Fitting a nanobody to a RelE/ParE family toxin

The site considered here, on a type II toxin-antitoxin system RelE/ParE family toxin from Mucilaginibacter terrigena, poses a problem of mixed chemistry. Its strands are rich in hydrophobic side chains, while the neighboring loops carry many lysines and arginines. A binder must cover the former without burying the latter unpaired. All structures and outcomes below come from a structural model and remain unverified predictions.

Target sequence: MLEGKKQVDAYSIKLDKLFKESFDIIAISPEIGKPTDFPLVRIKIIRDYLIYYRTMDDAIEILTVLDSRRAPKKLDL

Starting nanobody (VHH) sequence: QVQLVESGGGLVQAGASLRLSCAASGSISDNDVYRMGWYRQAPGKQRELVAAINSDDGYTNYADSVKGRFTISRDRAKNMVYLQMNSLKPEDTAVYYCNFRRFYLLGTEDSWGQGTQVTVSS

Predicted starting complex, target first:
Amino acid sequence: MLEGKKQVDAYSIKLDKLFKESFDIIAISPEIGKPTDFPLVRIKIIRDYLIYYRTMDDAIEILTVLDSRRAPKKLDL
Amino acid sequence: QVQLVESGGGLVQAGASLRLSCAASGSISDNDVYRMGWYRQAPGKQRELVAAINSDDGYTNYADSVKGRFTISRDRAKNMVYLQMNSLKPEDTAVYYCNFRRFYLLGTEDSWGQGTQVTVSS
Repeated sequence: MLEGKKQVDAYSIKLDKLFKESFDIIAISPEIGKPTDFPLVRIKIIRDYLIYYRTMDDAIEILTVLDSRRAPKKLDL
Repeated sequence: QVQLVESGGGLVQAGASLRLSCAASGSISDNDVYRMGWYRQAPGKQRELVAAINSDDGYTNYADSVKGRFTISRDRAKNMVYLQMNSLKPEDTAVYYCNFRRFYLLGTEDSWGQGTQVTVSS
């Protein structure tokens, strides 16, 4: 239990850092994601994850992050 | 609509190499977010992921059973994806299908090739 919990916590920390770095990249260059049919909403795939975000004048809003390897899911907006 | 054509399958002996190719054509926009990859299905078994590669960052994924032996790559200009299969084993025998998975805001769309047979004899 303790050993397995430590391994899970380390993985969660590594994944959290990946998302933060990805969000920083998007914030610096919001056009890096691809446009969608929904106004101002873009999609960027980074490694295993799809990042859906909305561009604003001075910011971006992360709408959701989905696993690109799983079965199709709808985005709840 | 995306059409996929696989090639490169065949009969080989264990330990040999093969290279599969998949050509994608049809409605593919620079604005599309998608993954291309290879799945395989042996008789009586479920279709399983072998390898996949992302449209944007080129990140790759492999099934554990093929890591270190198979390499997926792509030619972006030609909309081609390749699977280099080294150190083939009899358990790699299957029909190999090219897959194009496009991601939309409200869902995904899968396109499949007709498949190419790979047979590895002992």

Residues are numbered sequentially along each chain, not by an antibody scheme. Edited residues always belong to the binder, and each step modifies the current lead, initially the starting design, for which the model finds no reliable binding position.

Introducing Gly107→Arg in CDR3 is predicted to leave binding about where it was. Neither form docks convincingly, so there are no contacts to compare, and the edit is set aside.

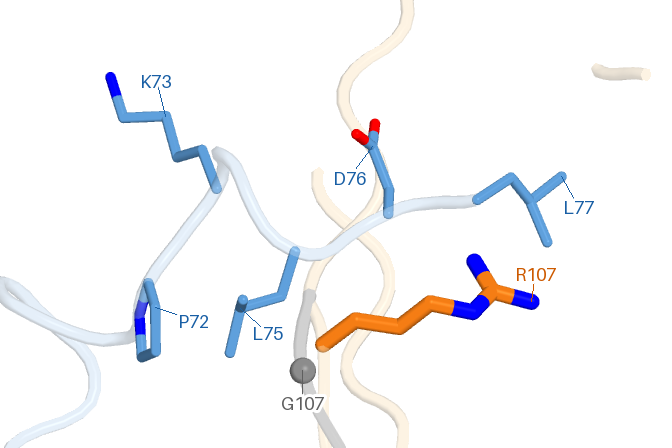
Gly107→Arg with target Pro72, Lys73, Leu75 and Leu77; in the close-ups, old side chains are gray, new ones orange and target residues blue. Dashes in these pictures mark polar contacts in a single prediction; the text counts only contacts that most of the models share.

The binder with Arg35→Lys in CDR1 is a stronger predicted hit and becomes the current lead. A defined complex now appears, with Lys35 lying against target Ile45 and hydrogen bonding to Ser68. Since the charge is unchanged, shape probably matters: lysine's small amino group may fit where the broad guanidinium of arginine does not.

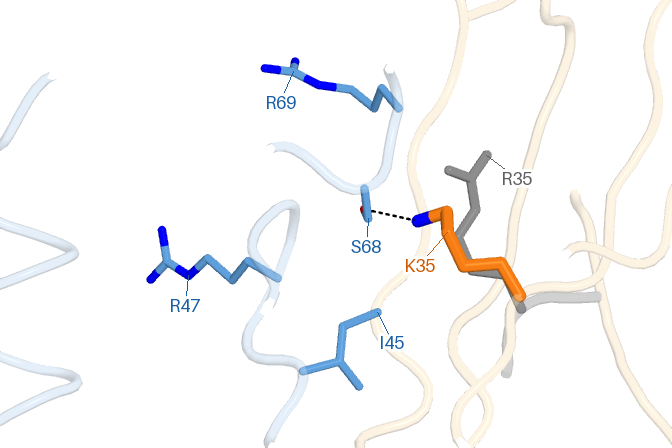
Arg35→Lys with target Ile45, Arg47, Ser68 and Arg69.

Against the target, the form with Lys35→Leu, Phe103→Val and Leu106→Phe is predicted to perform far worse than the current lead. No reliable complex remains. Leucine cannot make Lys35's hydrogen bond, and in CDR3 valine has less reach than Phe103, which rested on target Leu50 and Ser68. Leu106 only grazed target Leu75 and Leu77. The edits' separate costs are unknown.

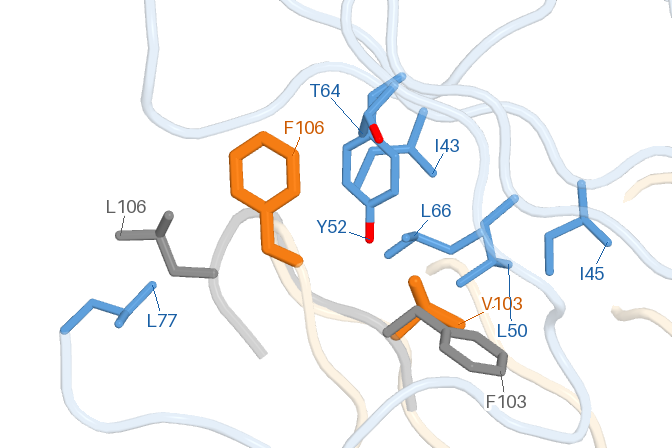
Phe103→Val and Leu106→Phe with target Ile45, Leu50, Tyr52 and Leu77.

The computed verdict on Asn54→Arg with Phe103→Asn is strongly detrimental. Asn54 in CDR2 had touched target Ile45 and hydrogen bonded to the backbone of Arg47, and the variant has no settled position. A long cation beside that arginine, or a polar amide against hydrophobic Leu50, could each be responsible.

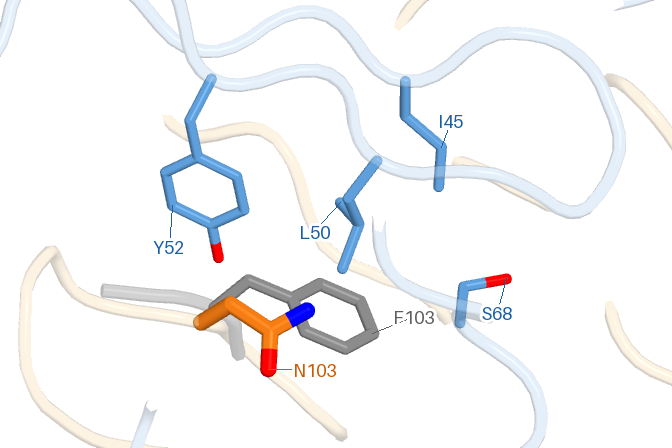
Phe103→Asn, laid onto the earlier design's pose, with target Ile45, Leu50, Tyr52 and Ser68.

The next step combines Asn31→Met, Phe103→His and Gly107→Ser, and the result is a looser predicted binder. Docking again becomes uncertain. Asn31 in CDR1 had rested on target Pro35, whereas Gly107 had no lasting contact. Histidine keeps a ring at 103, but a more polar one that may suit Leu50 less well.

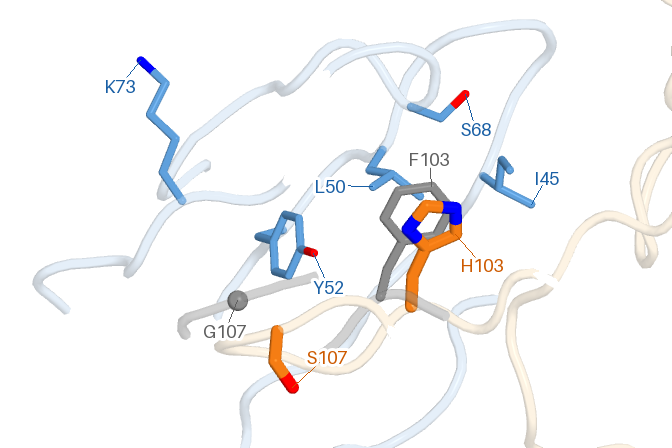
Phe103→His and Gly107→Ser with target Ile45, Leu50, Tyr52, Ser68 and Lys73.

Predicted affinity following Phe103→Ser and Leu105→Val decreases sharply. Leu105 had lain against target Phe38 and Tyr52, complementing Phe103 on Leu50. Shortening both side chains plausibly strips CDR3 of much of its hydrophobic grip, and no dependable complex forms.

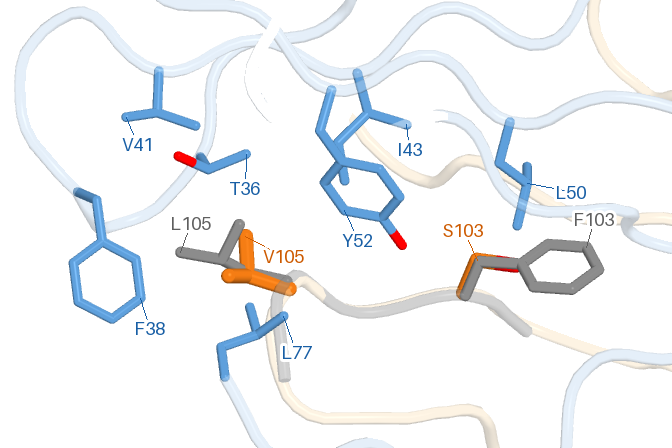
Leu105→Val and Phe103→Ser with target Phe38, Ile43, Leu50 and Tyr52.

Introducing Asp57→Tyr and Tyr104→His is expected to raise binding, and both pass into the current lead. In CDR2, position 57 trades a hydrogen bond to the target's Arg47 backbone for a glancing contact with Lys44, while the backbone at 104 stays bonded to target Tyr52. The gains lie elsewhere: binder Lys35 forms a salt bridge with Asp48, Phe103 reaches Ala71, and Leu106 pairs backbone to backbone with Leu75, although Leu105 leaves Tyr52. This suggests a small reseating of the binder, attributable to neither edit alone.

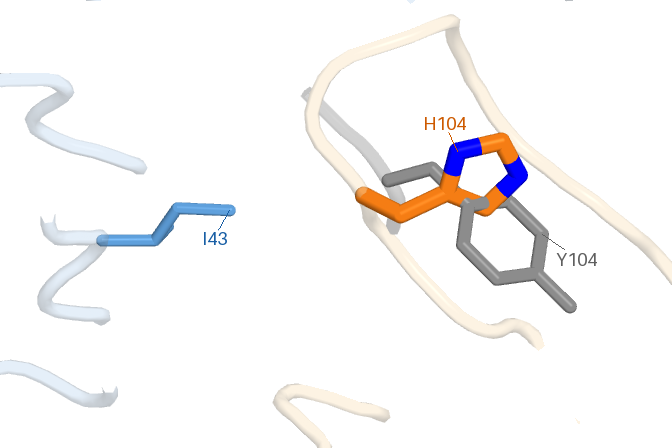
Tyr104→His with target Ile43.

With Asp30→Trp, Lys35→Tyr and Leu106→Met, the binder is a much weaker predicted hit. Its placement on the target is no longer reliable. Asp30 and Leu106 had bonded through their backbones, to target Lys34 and Leu75, which other side chains could in principle allow. Tyrosine, however, cannot replace the salt bridge to Asp48, making position 35 a reasonable but unproven suspect.

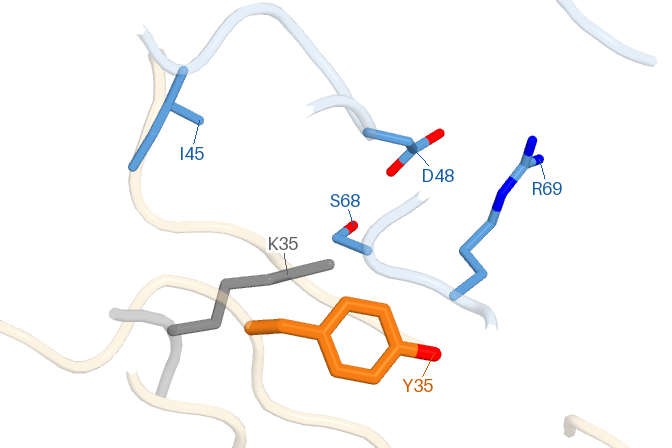
Lys35→Tyr with target Ile45, Asp48, Ser68 and Arg69.

The form carrying Val33→Leu, Arg101→Tyr and Phe103→Tyr performs far worse than the current lead in the model. Val33 in CDR1 had nestled among target Lys34, Ile43 and Ile45, while Arg101 in CDR3 only brushed Ser68 and Arg69. The complex is now poorly defined, perhaps because the larger leucine or the added hydroxyl at 103 crowds a close fit.

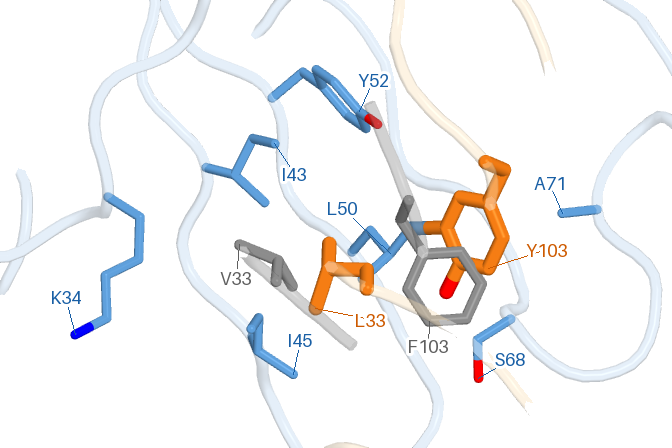
Phe103→Tyr and Val33→Leu with target Lys34, Ile43, Ile45, Leu50 and Ser68.

Ser55→Tyr in CDR2 is judged strongly detrimental to predicted binding. The serine scarcely met target Ile45, yet this edit alone removes any clear docking. So slight a contact does not explain the loss; there may be no room for a ring, or the loop may change shape.

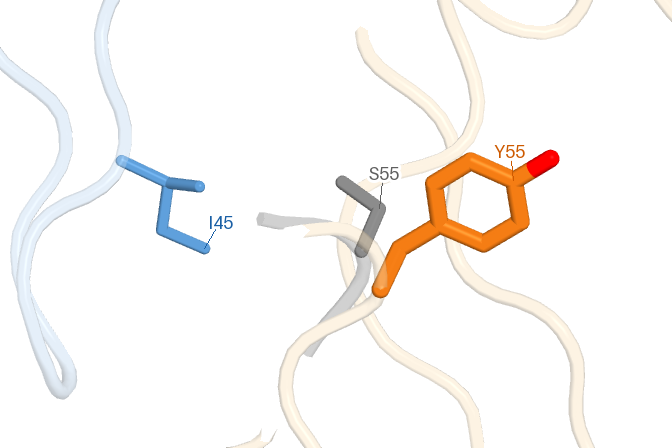
Ser55→Tyr, laid onto the earlier design's pose, with target Ile45.

Val33→Ile, Asp56→Asn and Asn61→Ile are evaluated together, and yield a far looser predicted binder. In CDR2, Asp56 had formed a salt bridge with target Lys44, and Asn61 a hydrogen bond with Asp48. The replacements lack the charge and the polar group these require, and add bulk at 33. Any of these may explain why no stable placement emerges.

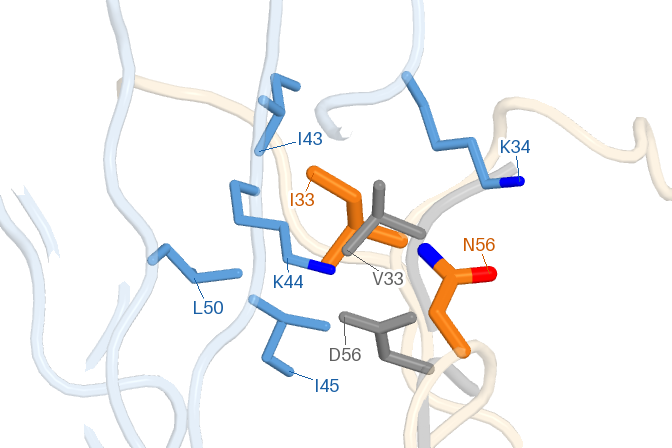
Val33→Ile and Asp56→Asn, laid onto the earlier design's pose, with target Lys34, Ile43, Lys44 and Ile45.

Following Tyr57→Glu, Arg101→Thr and His104→Gly, computed affinity increases, and all three are carried forward. Glu57 recovers the hydrogen bond to the target's Arg47 backbone, Thr101 makes no lasting contact, and Gly104 keeps the backbone bond to Tyr52 without any side chain. Adding an acid and removing an arginine plausibly suits this basic surface, though no edit is tested alone.

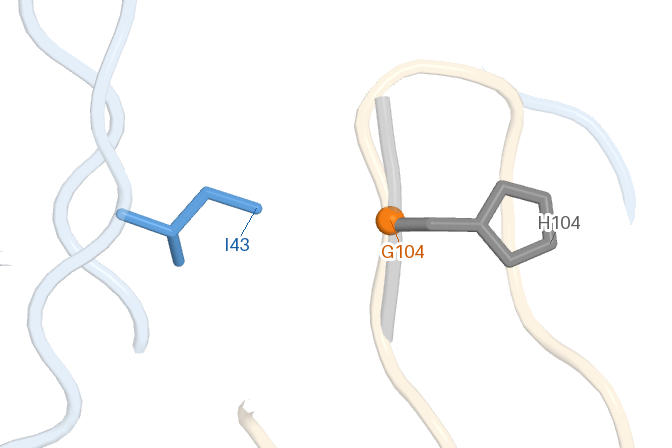
His104→Gly with target Ile43.

Introducing Val33→Glu and Tyr59→His is predicted to lower binding greatly. Glu33 keeps valine's neighbors and adds a salt bridge to target Lys44 and a hydrogen bond to the Ile45 backbone. Tyr59 in CDR2 had lain against target Arg47 and Asp48; histidine stays on the first and hydrogen bonds to the second. Binder Asp56 gains a salt bridge to Lys34 and Leu105 reaches Leu77, but Lys35 loses its bridge to Asp48. That loss, or the cost of burying a carboxylate among isoleucines, may outweigh the new bonds.

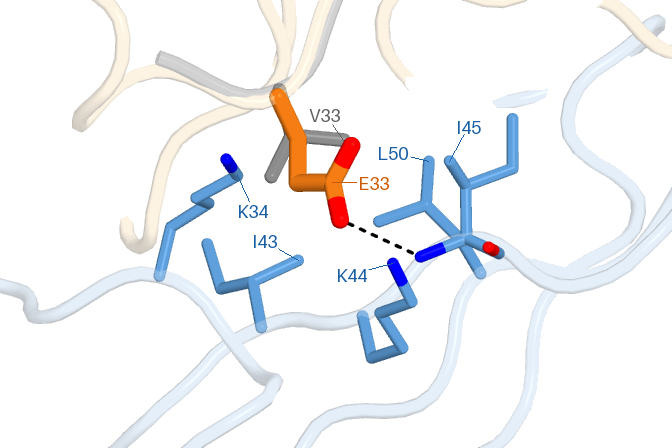
Val33→Glu with target Lys34, Ile43, Lys44 and Ile45.

The binder with Val33→Ala and Asn54→Ser is a far weaker hit in the model. Both smaller residues still touch the same target side chains, but the hydrogen bond from position 54 to the Arg47 backbone disappears, as does that from Asn61 to Asp48. Binder Asp56 and Phe103 gain contact with Ile45, apparently without making up for those bonds or for thinner packing at 33.

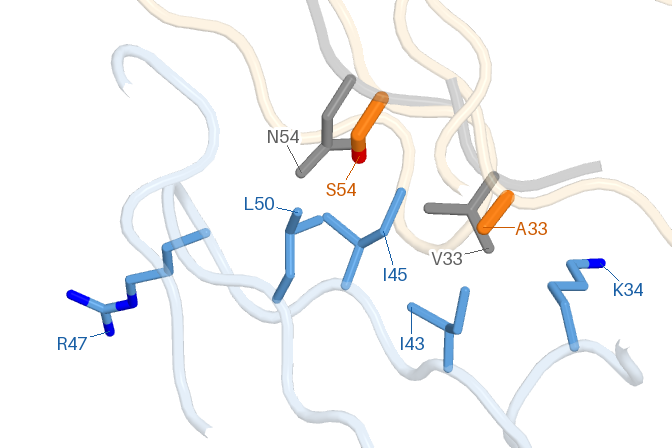
Val33→Ala and Asn54→Ser with target Lys34, Ile43, Ile45 and Arg47.

Against the target, the Gly104→Gln and Asp110→Ser form is expected to perform worse than the current lead. The backbone bond to target Tyr52 survives, but Ser110 in CDR3 cannot keep aspartate's salt bridge to Lys73. Binder Thr108 also leaves Ala71 and Asn61 releases Asp48, while Leu105 gains Thr36. The missing charge may loosen this end of the loop.

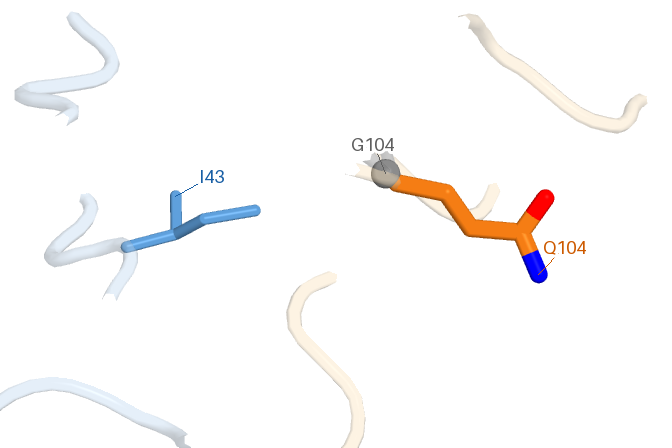
Gly104→Gln with target Ile43.

Leu105→Asn with Asp110→Gly receives a detrimental verdict from the model. Asn105 stays on target Phe38, reaches Thr36 and hydrogen bonds to the Asp37 backbone, while binder Leu106 gains Phe38 and Asp56 gains Ile45. The bridge to Lys73 is again lost. That shared loss points to Asp110, although making 105 polar may also cost something.

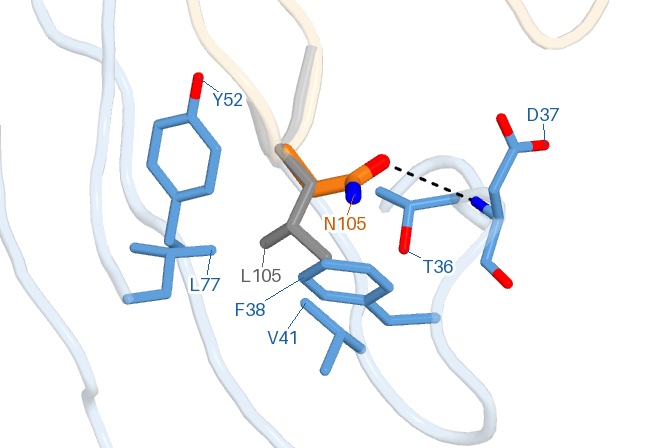
Leu105→Asn with target Thr36, Asp37, Phe38 and Tyr52.

When Asn31→Arg is evaluated alone, the result is a much looser predicted binder. Asparagine sat against target Pro35, whereas arginine only skims Pro35 and Lys34, and binder Asp56 gains contact with Ile45. Poorer packing and a positive charge near Lys34 are the likely penalties.

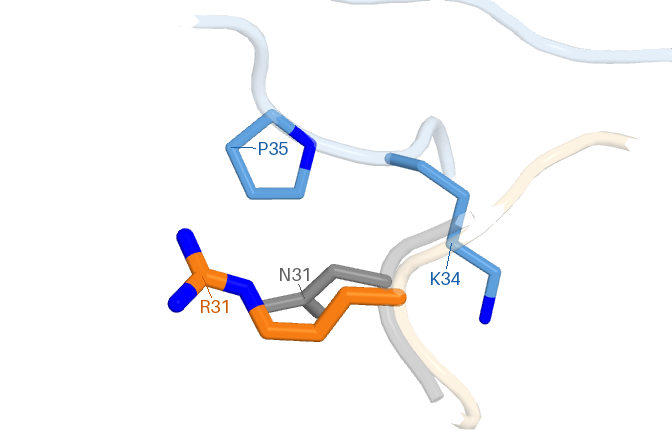
Asn31→Arg with target Lys34 and Pro35.

The best design overall is therefore the current lead, which differs from the start by Arg35→Lys, Asp57→Glu, Arg101→Thr and Tyr104→Gly. It is predicted to bind far better than the starting design, through a confidently modelled interface.

Final sequence: QVQLVESGGGLVQAGASLRLSCAASGSISDNDVYKMGWYRQAPGKQRELVAAINSDEGYTNYADSVKGRFTISRDRAKNMVYLQMNSLKPEDTAVYYCNFTRFGLLGTEDSWGQGTQVTVSS

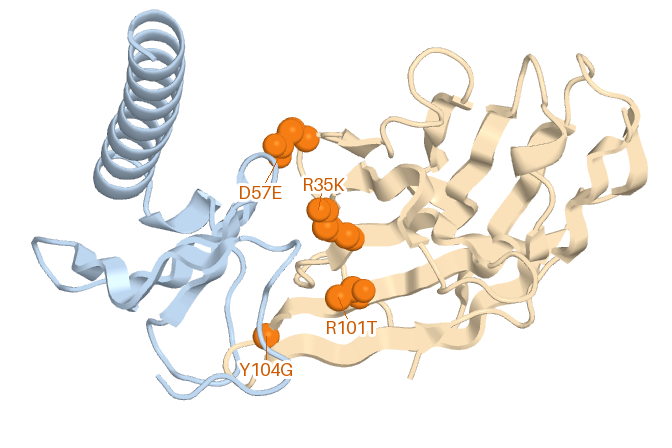
The final complex, with the target pale blue, the binder pale orange and side chains that differ from the start as orange spheres.

The predictions favor a binder with closely fitted hydrophobic groups: valine at 33 against target Ile43 and Ile45, phenylalanine at 103 on Leu50, and leucine at 105 on Phe38. Every variant altering these fares worse, though always with accompanying edits. The clearest single preference is lysine over arginine at 35, where it lies on target Ile45 and bonds to Asp48 and Ser68.

Around this center, the model favors acids at binder positions 56 and 110, paired with target Lys44 and Lys73. Asn54 and Glu57 bond to the target's Arg47 backbone, Tyr59 covers Arg47 and Asp48, and Asn61 bonds to Asp48. Binder positions 30, 104, 106 and 108 hydrogen bond through their backbones, and glycine suffices at 104. The changes to avoid are arginine at 31, a bulky ring at 55 and, less certainly, resizing or charging position 33, replacing Phe103 or neutralizing the paired acids. Extra polar contacts do not by themselves improve predicted binding.